# Designing an antibody against a TIGR04076 family protein

Target, a TIGR04076 family protein from Candidatus Bathyarchaeota: MKMAKIVVTIVDGECQGGHHRIGDRFEIESVTPQGMCLGAWGSISPYVVALRCGGEFPWEEVGTRTRIHCPDPKGIILEVEKS

Starting antibody Fv: VH: EVQLVESGGGLIQPGGSLRLSCVVSGFKISEYLISWIRQAPGKGLEWVSVISLRGIALYADSVKGRFTISRDSSQNTLYLQMNSLRAEDTAVYYCARLNTPKGAWGQGTLVTVSS VL: DIQMTQSPSPLSASVGDRVTITCQASQDIGDFLNWYQQKPGKAPKLLIHDADTLAAGVPSRFSGSGSGTDFTFTISSLQPEDIATYYCQQNKSLPVTFGGGTKVEIK

A model of the two together, with the target as the first chain:
């Protein structure tokens, strides 16, 4: 069985640490993405794992996509989507 | 059905201004990264600008300070205000949704900057 | 900025030929590479997204492969309607950037 590929896109905000910019994209399969900010990864990883396991988000109009704030209140918004 | 329709192109003298519009249907413009892309006659494609989900604007260096991207979410319309136009801005201007597998483009609107 | 180098430019081939176009990114872009077909006077049309995935409604004679920095686009059997210019485009980061294009002609 082929596990789902997950795509993360920075869709808003400004990374105060300078790590990420709007439009940056990451592809996630079985290992953590190279170069992602630790706080951003920590925020999205439960959602990435849920999508890879076939989960859907009941609060979303499109259950295979959700948007997560990084831990910095002045930071970025990451869109996590099953490919 | 996803559709993007550009308008507002035309012939303008150097130093002039134009405002392009992109009317979108089939999705809400506030939910996607929407870009302006241009193509000079007989040339390749060049990214111009994007607006983020909450309205943060980014620009190519070649247009920074002269072009302003904006939107009206109630009209589902994206705009590109082009000021201080130069001959090298002559191109077909497309609006495009590039961050999804369905990647959608409008048909383009021609801007010609000539004396 | 990520530079995209595309070859050949241009390309002539006969109907039925296998056509191969390559694209090289100046840095690792993973699979974030699209292929477009553009006919004169028309907007680019997405053929392949994420390096190897065929867009909806696109004929199966079109395919893509590669990852990282080196990508290949293939038309398995060239048809007369495939006369167009083909572009690769990276979608890893802004500014999105395009290859210089490959004009495919029937000889």
């Amino acid at each position: 069985m082929k596990m789902a590929k997950i795509v993360v896109t920075i869709v808003d905000g400004e990374c105060q640490g300078g790590h990420h910019r709007i439009g940056d994209r990451f592809e996630i399969e079985s290992v953590t993405p190279q170069g992602m900010c630790l706080g951003a990864w920590g925020s999205i990883s439960p959602y990435v794992v849920a999508l890879r396991c076939g989960g859907e988000f009941p609060w979303e109009e499109v259950g295979t996509r959700t948007r997560i704030h990084c831990p910095d209140p002045k930071g970025i918004i990451l869109e996590v989507e099953k490919s | 059905e996803v559709q993007l329709v550009e308008s507002g192109g035309g012939l303008i003298q150097p130093g002039g201004s134009l405002r392009l519009s992109c009317v979108v249907s089939g999705f809400k413009i506030s939910e996607y990264l929407i870009s302006w892309i241009r193509q000079a006659p007989g040339k390749g494609l060049e990214w111009v600008s994007v607006i983020s989900l909450r309205g943060i604007a980014l620009y190519a260096d070649s247009v920074k300070g002269r072009f302003t991207i904006s939107r009206d979410s109630s009209q589902n319309t994206l705009y590109l205000q082009m000021n201080s136009l130069r001959a090298e801005d002559t191109a077909v201007y497309y609006c495009a949704r590039l961050n999804t597998p369905k990647g959608a483009w409008g048909q383009g609107t021609l801007v010609t900057v000539s004396s | 900025d990520i530079q995209m180098t595309q070859s050949p430019s241009p390309l002539s081939a006969s109907v039925g030929d296998r056509v191969t176009i390559t694209c090289q990114a100046s840095q690792d872009i993973g699979d974030f590479l699209n292929w477009y077909q553009q006919k004169p006077g028309k907007a680019p049309k997405l053929l392949i997204h994420d390096a190897d995935t065929l867009a909806a409604g696109v004929p199966s004679r079109f395919s893509g492969s590669g990852s990282g920095t080196d990508f290949t686009f293939t038309i398995s059997s060239l048809q007369p309607e495939d006369i167009a210019t083909y572009y690769c485009q990276q979608n890893k980061s802004l500014p999105v950037t395009f290859g210089g294009g490959t004009k495919v002609e029937i000889k």

The site lies mostly on strands, mixing nonpolar residues (V7, V11, and I22 in a loop) with charged ones (D12, R25, E27, R67). Antibody residues carry VH or VL, numbered sequentially along each chain; all others belong to the target. Every structure and binding outcome here is computed, not measured.

## Trial 1

Does the antibody bind better with VH S52->N/VH N99->I/VL K92->N?

Prediction: No, far worse. Originally, VH S52 hydrogen-bonds to D12, and VH N99 and VL K92 to R25. The variant has no reliable pose, so no single change can be blamed.

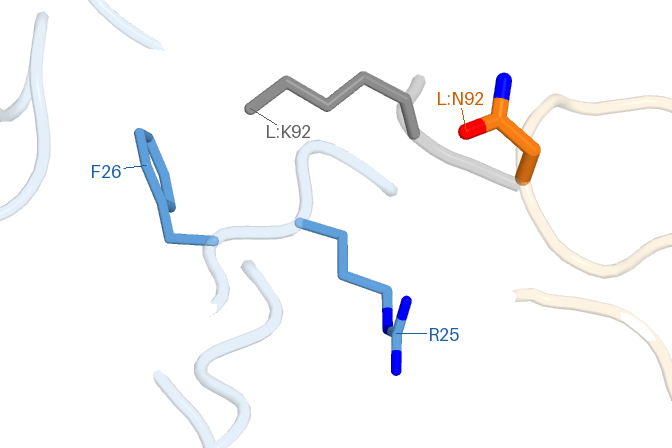
VL K92->N near R25 and F26, with the old side chain gray, the new one orange and target residues blue. In every panel, a dashed line is a polar contact in that particular model; the text counts only contacts that most of the models share.

## Trial 2

How does VH N99->L affect complex formation?

Prediction: It is favoured. This CDR-H3 position keeps its backbone hydrogen bond to R25 and now packs against G23 and R25. Leucine probably suits the nonpolar stem of the arginine. Elsewhere, VH E31 gains a salt bridge to R65, and VL D31 and VL L94 add contacts. This becomes the current lead.

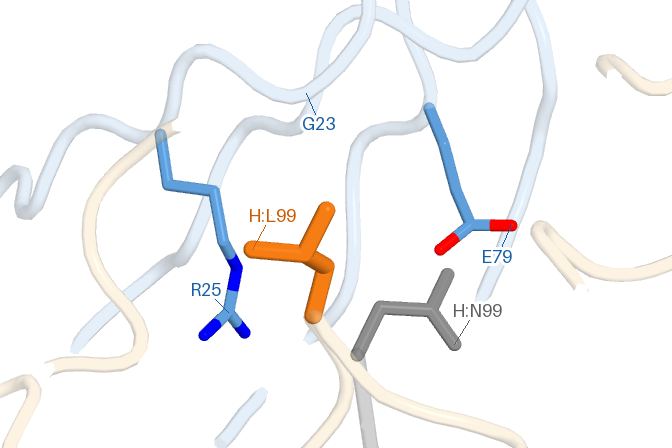
VH N99->L with G23, R25 and E79.

## Trial 3

Does VH I56->R improve recognition?

Prediction: No, it is about the same. Arginine preserves this CDR-H2 residue's packing on G13 and I22 and adds a salt bridge to E14. The cost of shedding water may cancel that gain. The current lead keeps isoleucine.

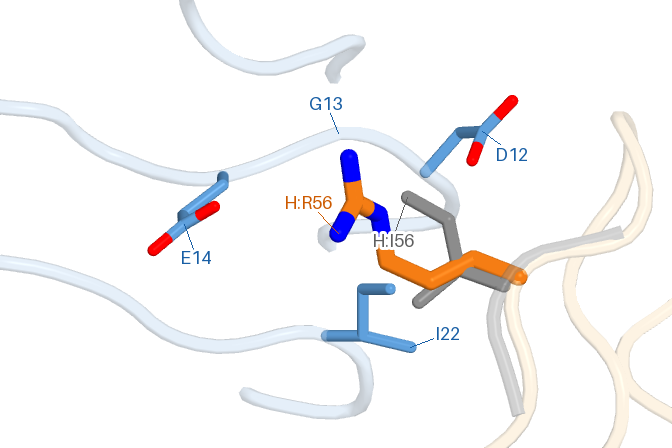
VH I56->R with D12, G13, E14 and I22.

## Trial 4

Is VH L99->T an improvement on the current lead?

Prediction: No, a large step backward. Leucine touches G23 and R25, while threonine holds no lasting contact. It is probably too short and polar to cover that surface.

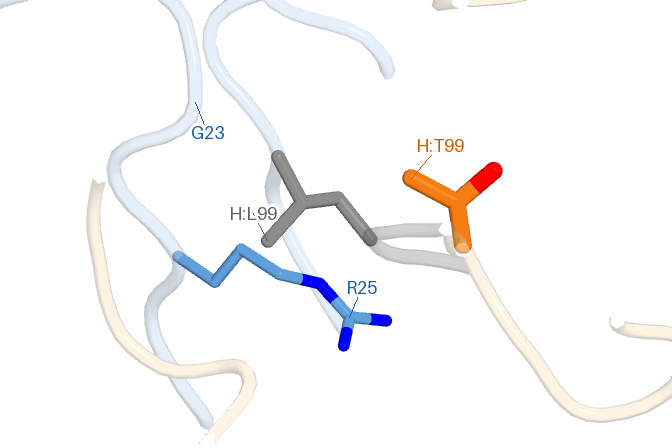
VH L99->T with G23 and R25.

## Trial 5

Is VH L33->E/VH R54->V/VL F32->H a weaker or stronger partner?

Prediction: Much weaker. In the current lead, VH L33 rests on V11 and I22, VH R54 forms a salt bridge with D12, and VL F32 lies across V7, R25, F26 and E27. The variant cannot be placed confidently, perhaps because it disturbs all three patches together.

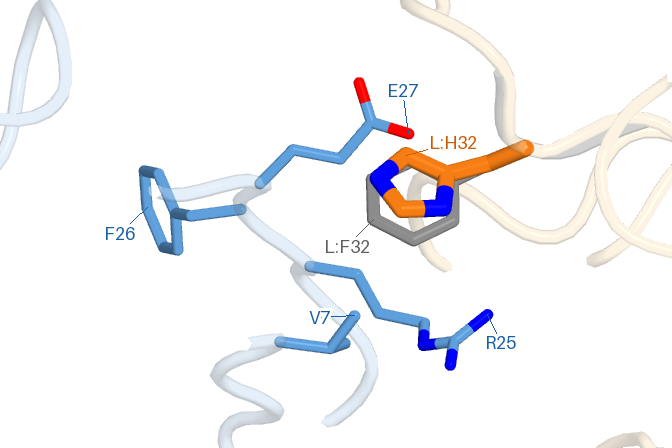
VL F32->H, overlaid on the earlier design's pose, with V7, R25, F26 and E27.

## Trial 6

Does the antibody bind better with VL S93->Y?

Prediction: No, worse. Serine in CDR-L3 only grazes G23 and D24. Tyrosine packs against D24, but VL D31 loses its packing and backbone hydrogen bond with E27. The bulky ring may shift how VL sits.

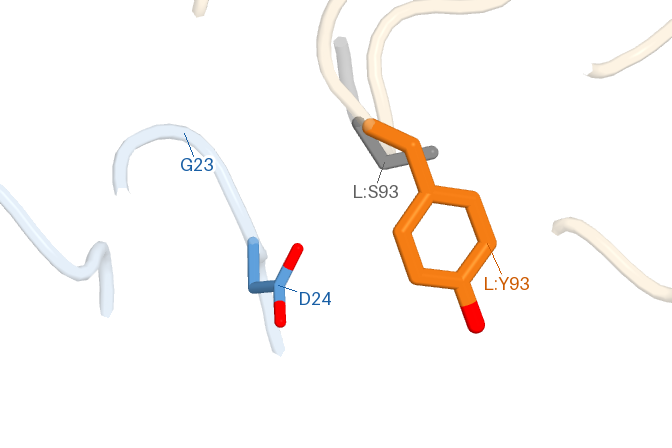
VL S93->Y with G23 and D24.

## Trial 7

What does VH I56->Y/VL N91->I/VL S93->Y do to complex formation?

Prediction: It is strongly disfavoured. VH Y56 keeps I22 but loses G13, VL I91 retains the backbone hydrogen bond to R25, and VL Y93 again meets D24. VH E31 gains a salt bridge to R67. VL Y93 is already unfavourable alone, but each change's share here is unclear.

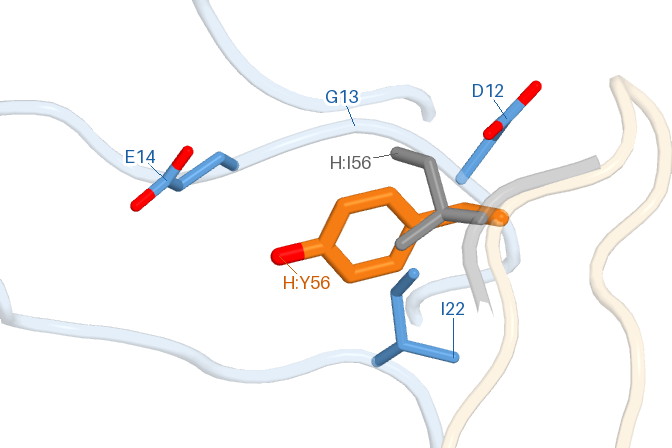
VH I56->Y with D12, G13, E14 and I22.

## Trial 8

Does VH P101->L/VL N91->D/VL S93->Q improve recognition?

Prediction: Yes, it improves. In CDR-H3, VH L101 packs against E81, which proline only brushes. In CDR-L3, VL D91 adds a salt bridge to its backbone hydrogen bond with R25, while VL Q93 stays as peripheral as serine. VH L99 loses its own hydrogen bond to R25. The new packing and charge pairing could both help, and all three changes enter the current lead.

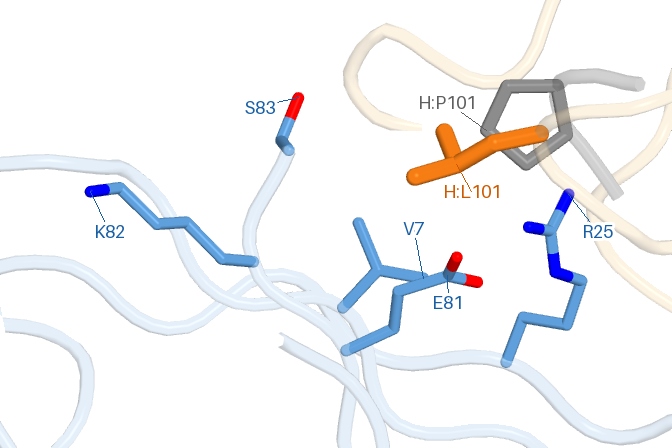
VH P101->L with V7, R25, E81, K82 and S83.

## Trial 9

Is VH L33->E/VH L99->Y/VL G30->A an improvement on the current lead?

Prediction: No, a major setback. VH E33 trades I22 packing for a salt bridge to R67, but sits near the similarly charged E79. VH Y99 reaches T9 as well as R25, and VL A30 remains marginal. Despite gains elsewhere, VH L53 loses its backbone pairing with V11 and VH Y32 its hydrogen bond to R65, suggesting a less favourable fit.

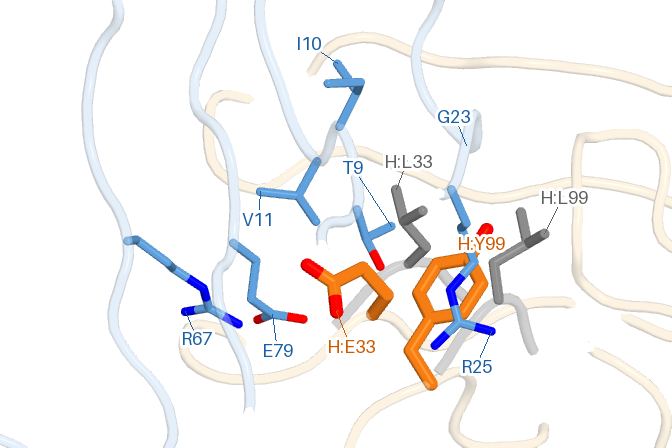
VH L33->E/VH L99->Y with T9, V11, R25, R67 and E79.

## Trial 10

On the updated lead, does VH I56->R make a weaker or stronger partner?

Prediction: Apparently neither. Again the packing on G13 and I22 survives, and the added E14 salt bridge brings no clear benefit. Isoleucine stays.

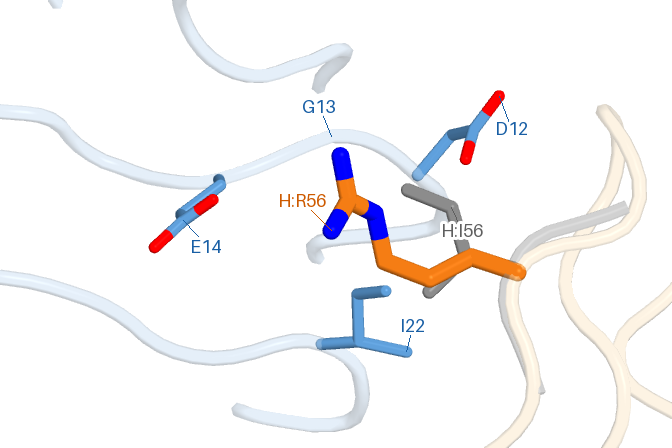
VH I56->R beside D12, G13, E14 and I22.

## Trial 11

Does the antibody bind better with VH L101->F/VL G30->P/VL D31->S?

Prediction: No, about the same. VH F101 spreads from E81 to V7, K82 and S83, and VL P30 now packs on E27. VL S31 hydrogen-bonds to E27, dropping both aspartate's repulsion there and its salt bridge to K5. Gains and losses may cancel, and the current lead stands.

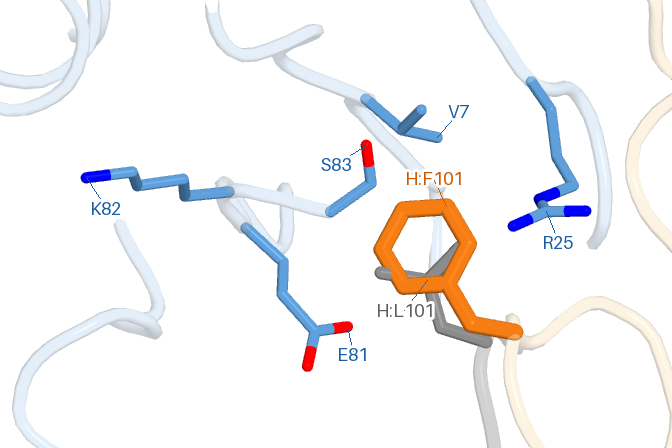
VH L101->F with V7, R25, E81, K82 and S83.

## Trial 12

How does VL D91->A affect complex formation?

Prediction: It is disfavoured. Alanine keeps the backbone hydrogen bond to R25 but loses the salt bridge. This isolated change suggests that the carboxylate contributes, so aspartate stays.

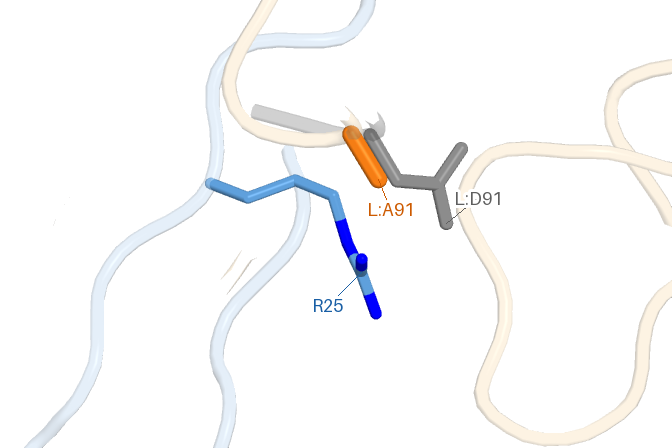
VL D91->A with R25.

## Trial 13

Does VH R54->Y/VH K102->L/VL F32->K improve recognition?

Prediction: No, it worsens sharply. VH Y54 still contacts D12 and I77 but cannot form the salt bridge. VL K32 pairs with E27, yet loses F26 and brings positive charge close to R25. VH L33 also loses I22. Neither residue at VH 102 makes steady contact, so the other two changes are likelier causes.

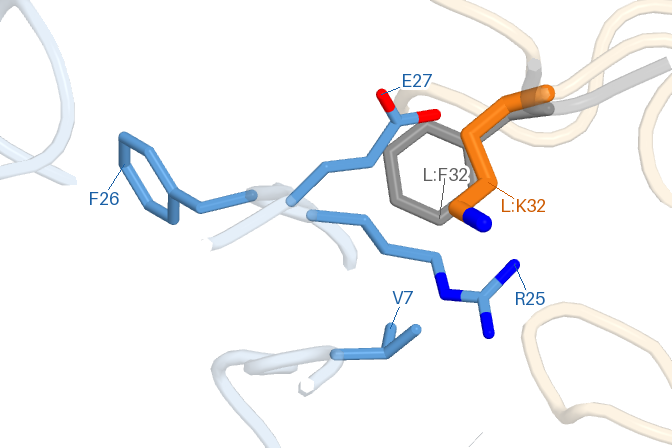
VL F32->K with V7, R25, F26 and E27.

## Trial 14

Is VL G30->S an improvement on the current lead?

Prediction: No, roughly equal. Both residues only skim E27 from CDR-L1. VL D31 loses its backbone hydrogen bond to E27 at little apparent cost. Glycine stays.

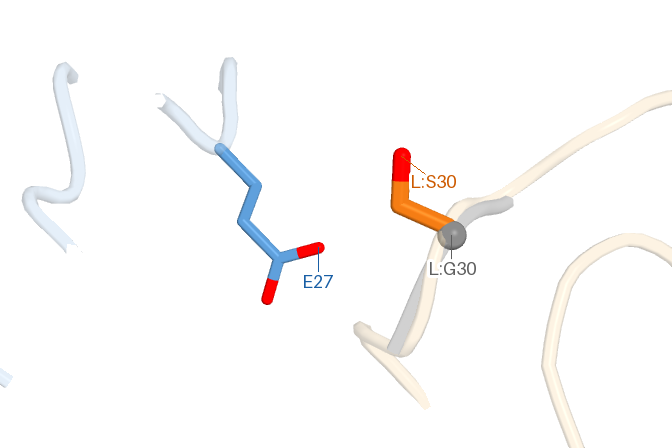
VL G30->S with E27.

## Trial 15

Is VH L33->R/VH L99->S/VH L101->I a weaker or stronger partner?

Prediction: Far weaker. The original leucines cover V11 and I22, R25, and E81, respectively; the variant finds no dependable pose. Serine at VH 99 echoes the short, polar threonine of trial 4, though arginine beside a nonpolar patch could also hurt.

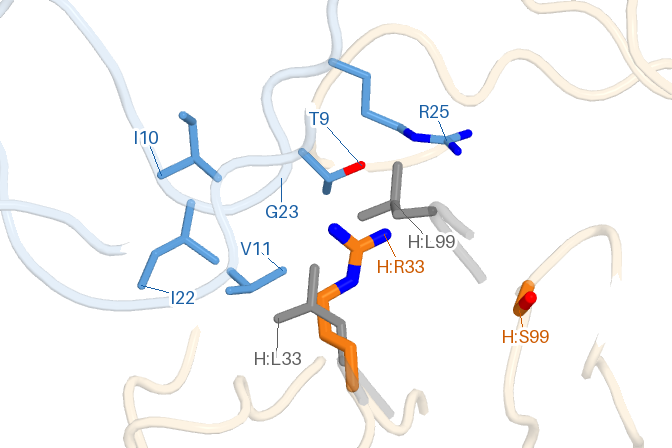
VH L33->R/VH L99->S, overlaid on the earlier design's pose, with V11, I22, G23 and R25.

## Trial 16

Does the antibody bind better with VL D31->K?

Prediction: No, about the same. Aspartate attracts K5 and repels E27; lysine repels K5 and keeps the backbone hydrogen bond to E27. Between these opposite charges, neither sign seems preferred.

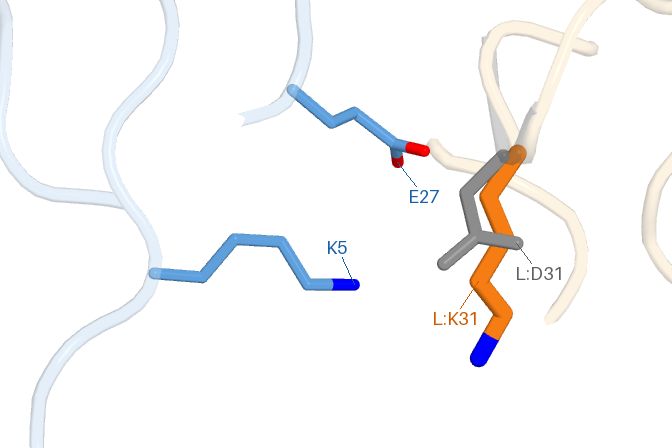
VL D31->K with K5 and E27.

## What this target wants

The best design comes from trial 8 and carries VH N99->L/VH P101->L/VL N91->D/VL S93->Q. It is predicted to bind far better than the start, with a confidently modelled interface.

Final sequence: VH: EVQLVESGGGLIQPGGSLRLSCVVSGFKISEYLISWIRQAPGKGLEWVSVISLRGIALYADSVKGRFTISRDSSQNTLYLQMNSLRAEDTAVYYCARLLTLKGAWGQGTLVTVSS VL: DIQMTQSPSPLSASVGDRVTITCQASQDIGDFLNWYQQKPGKAPKLLIHDADTLAAGVPSRFSGSGSGTDFTFTISSLQPEDIATYYCQQDKQLPVTFGGGTKVEIK

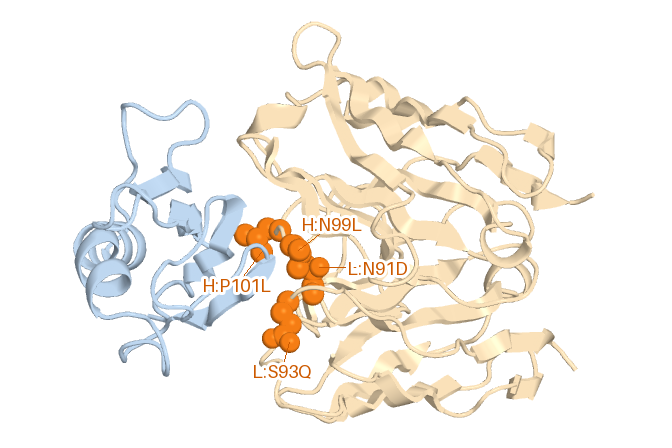
The final complex, target pale blue and antibody pale orange, with side chains that differ from the start as orange spheres.

The predictions most clearly favor surrounding R25 with leucine at VH 99 for packing and aspartate at VL 91 for charge pairing. They also favor keeping an aromatic VL F32 over V7 and F26, a nonpolar VH L33 on V11 and I22, and VH S52 and VH R54 bonded to D12, although these positions change only in combinations. Backbone pairing from VH L53 to V11 and VL K92 to R25 supports the modelled interface.

VH 56, VL 30 and VL 31 tolerate some substitutions, and leucine or phenylalanine appears acceptable at VH 101. The predictions discourage a short polar residue at VH 99, tyrosine at VL 93 and, less certainly, charge at VH 33 or VL 32. An extra salt bridge alone does not ensure better predicted binding.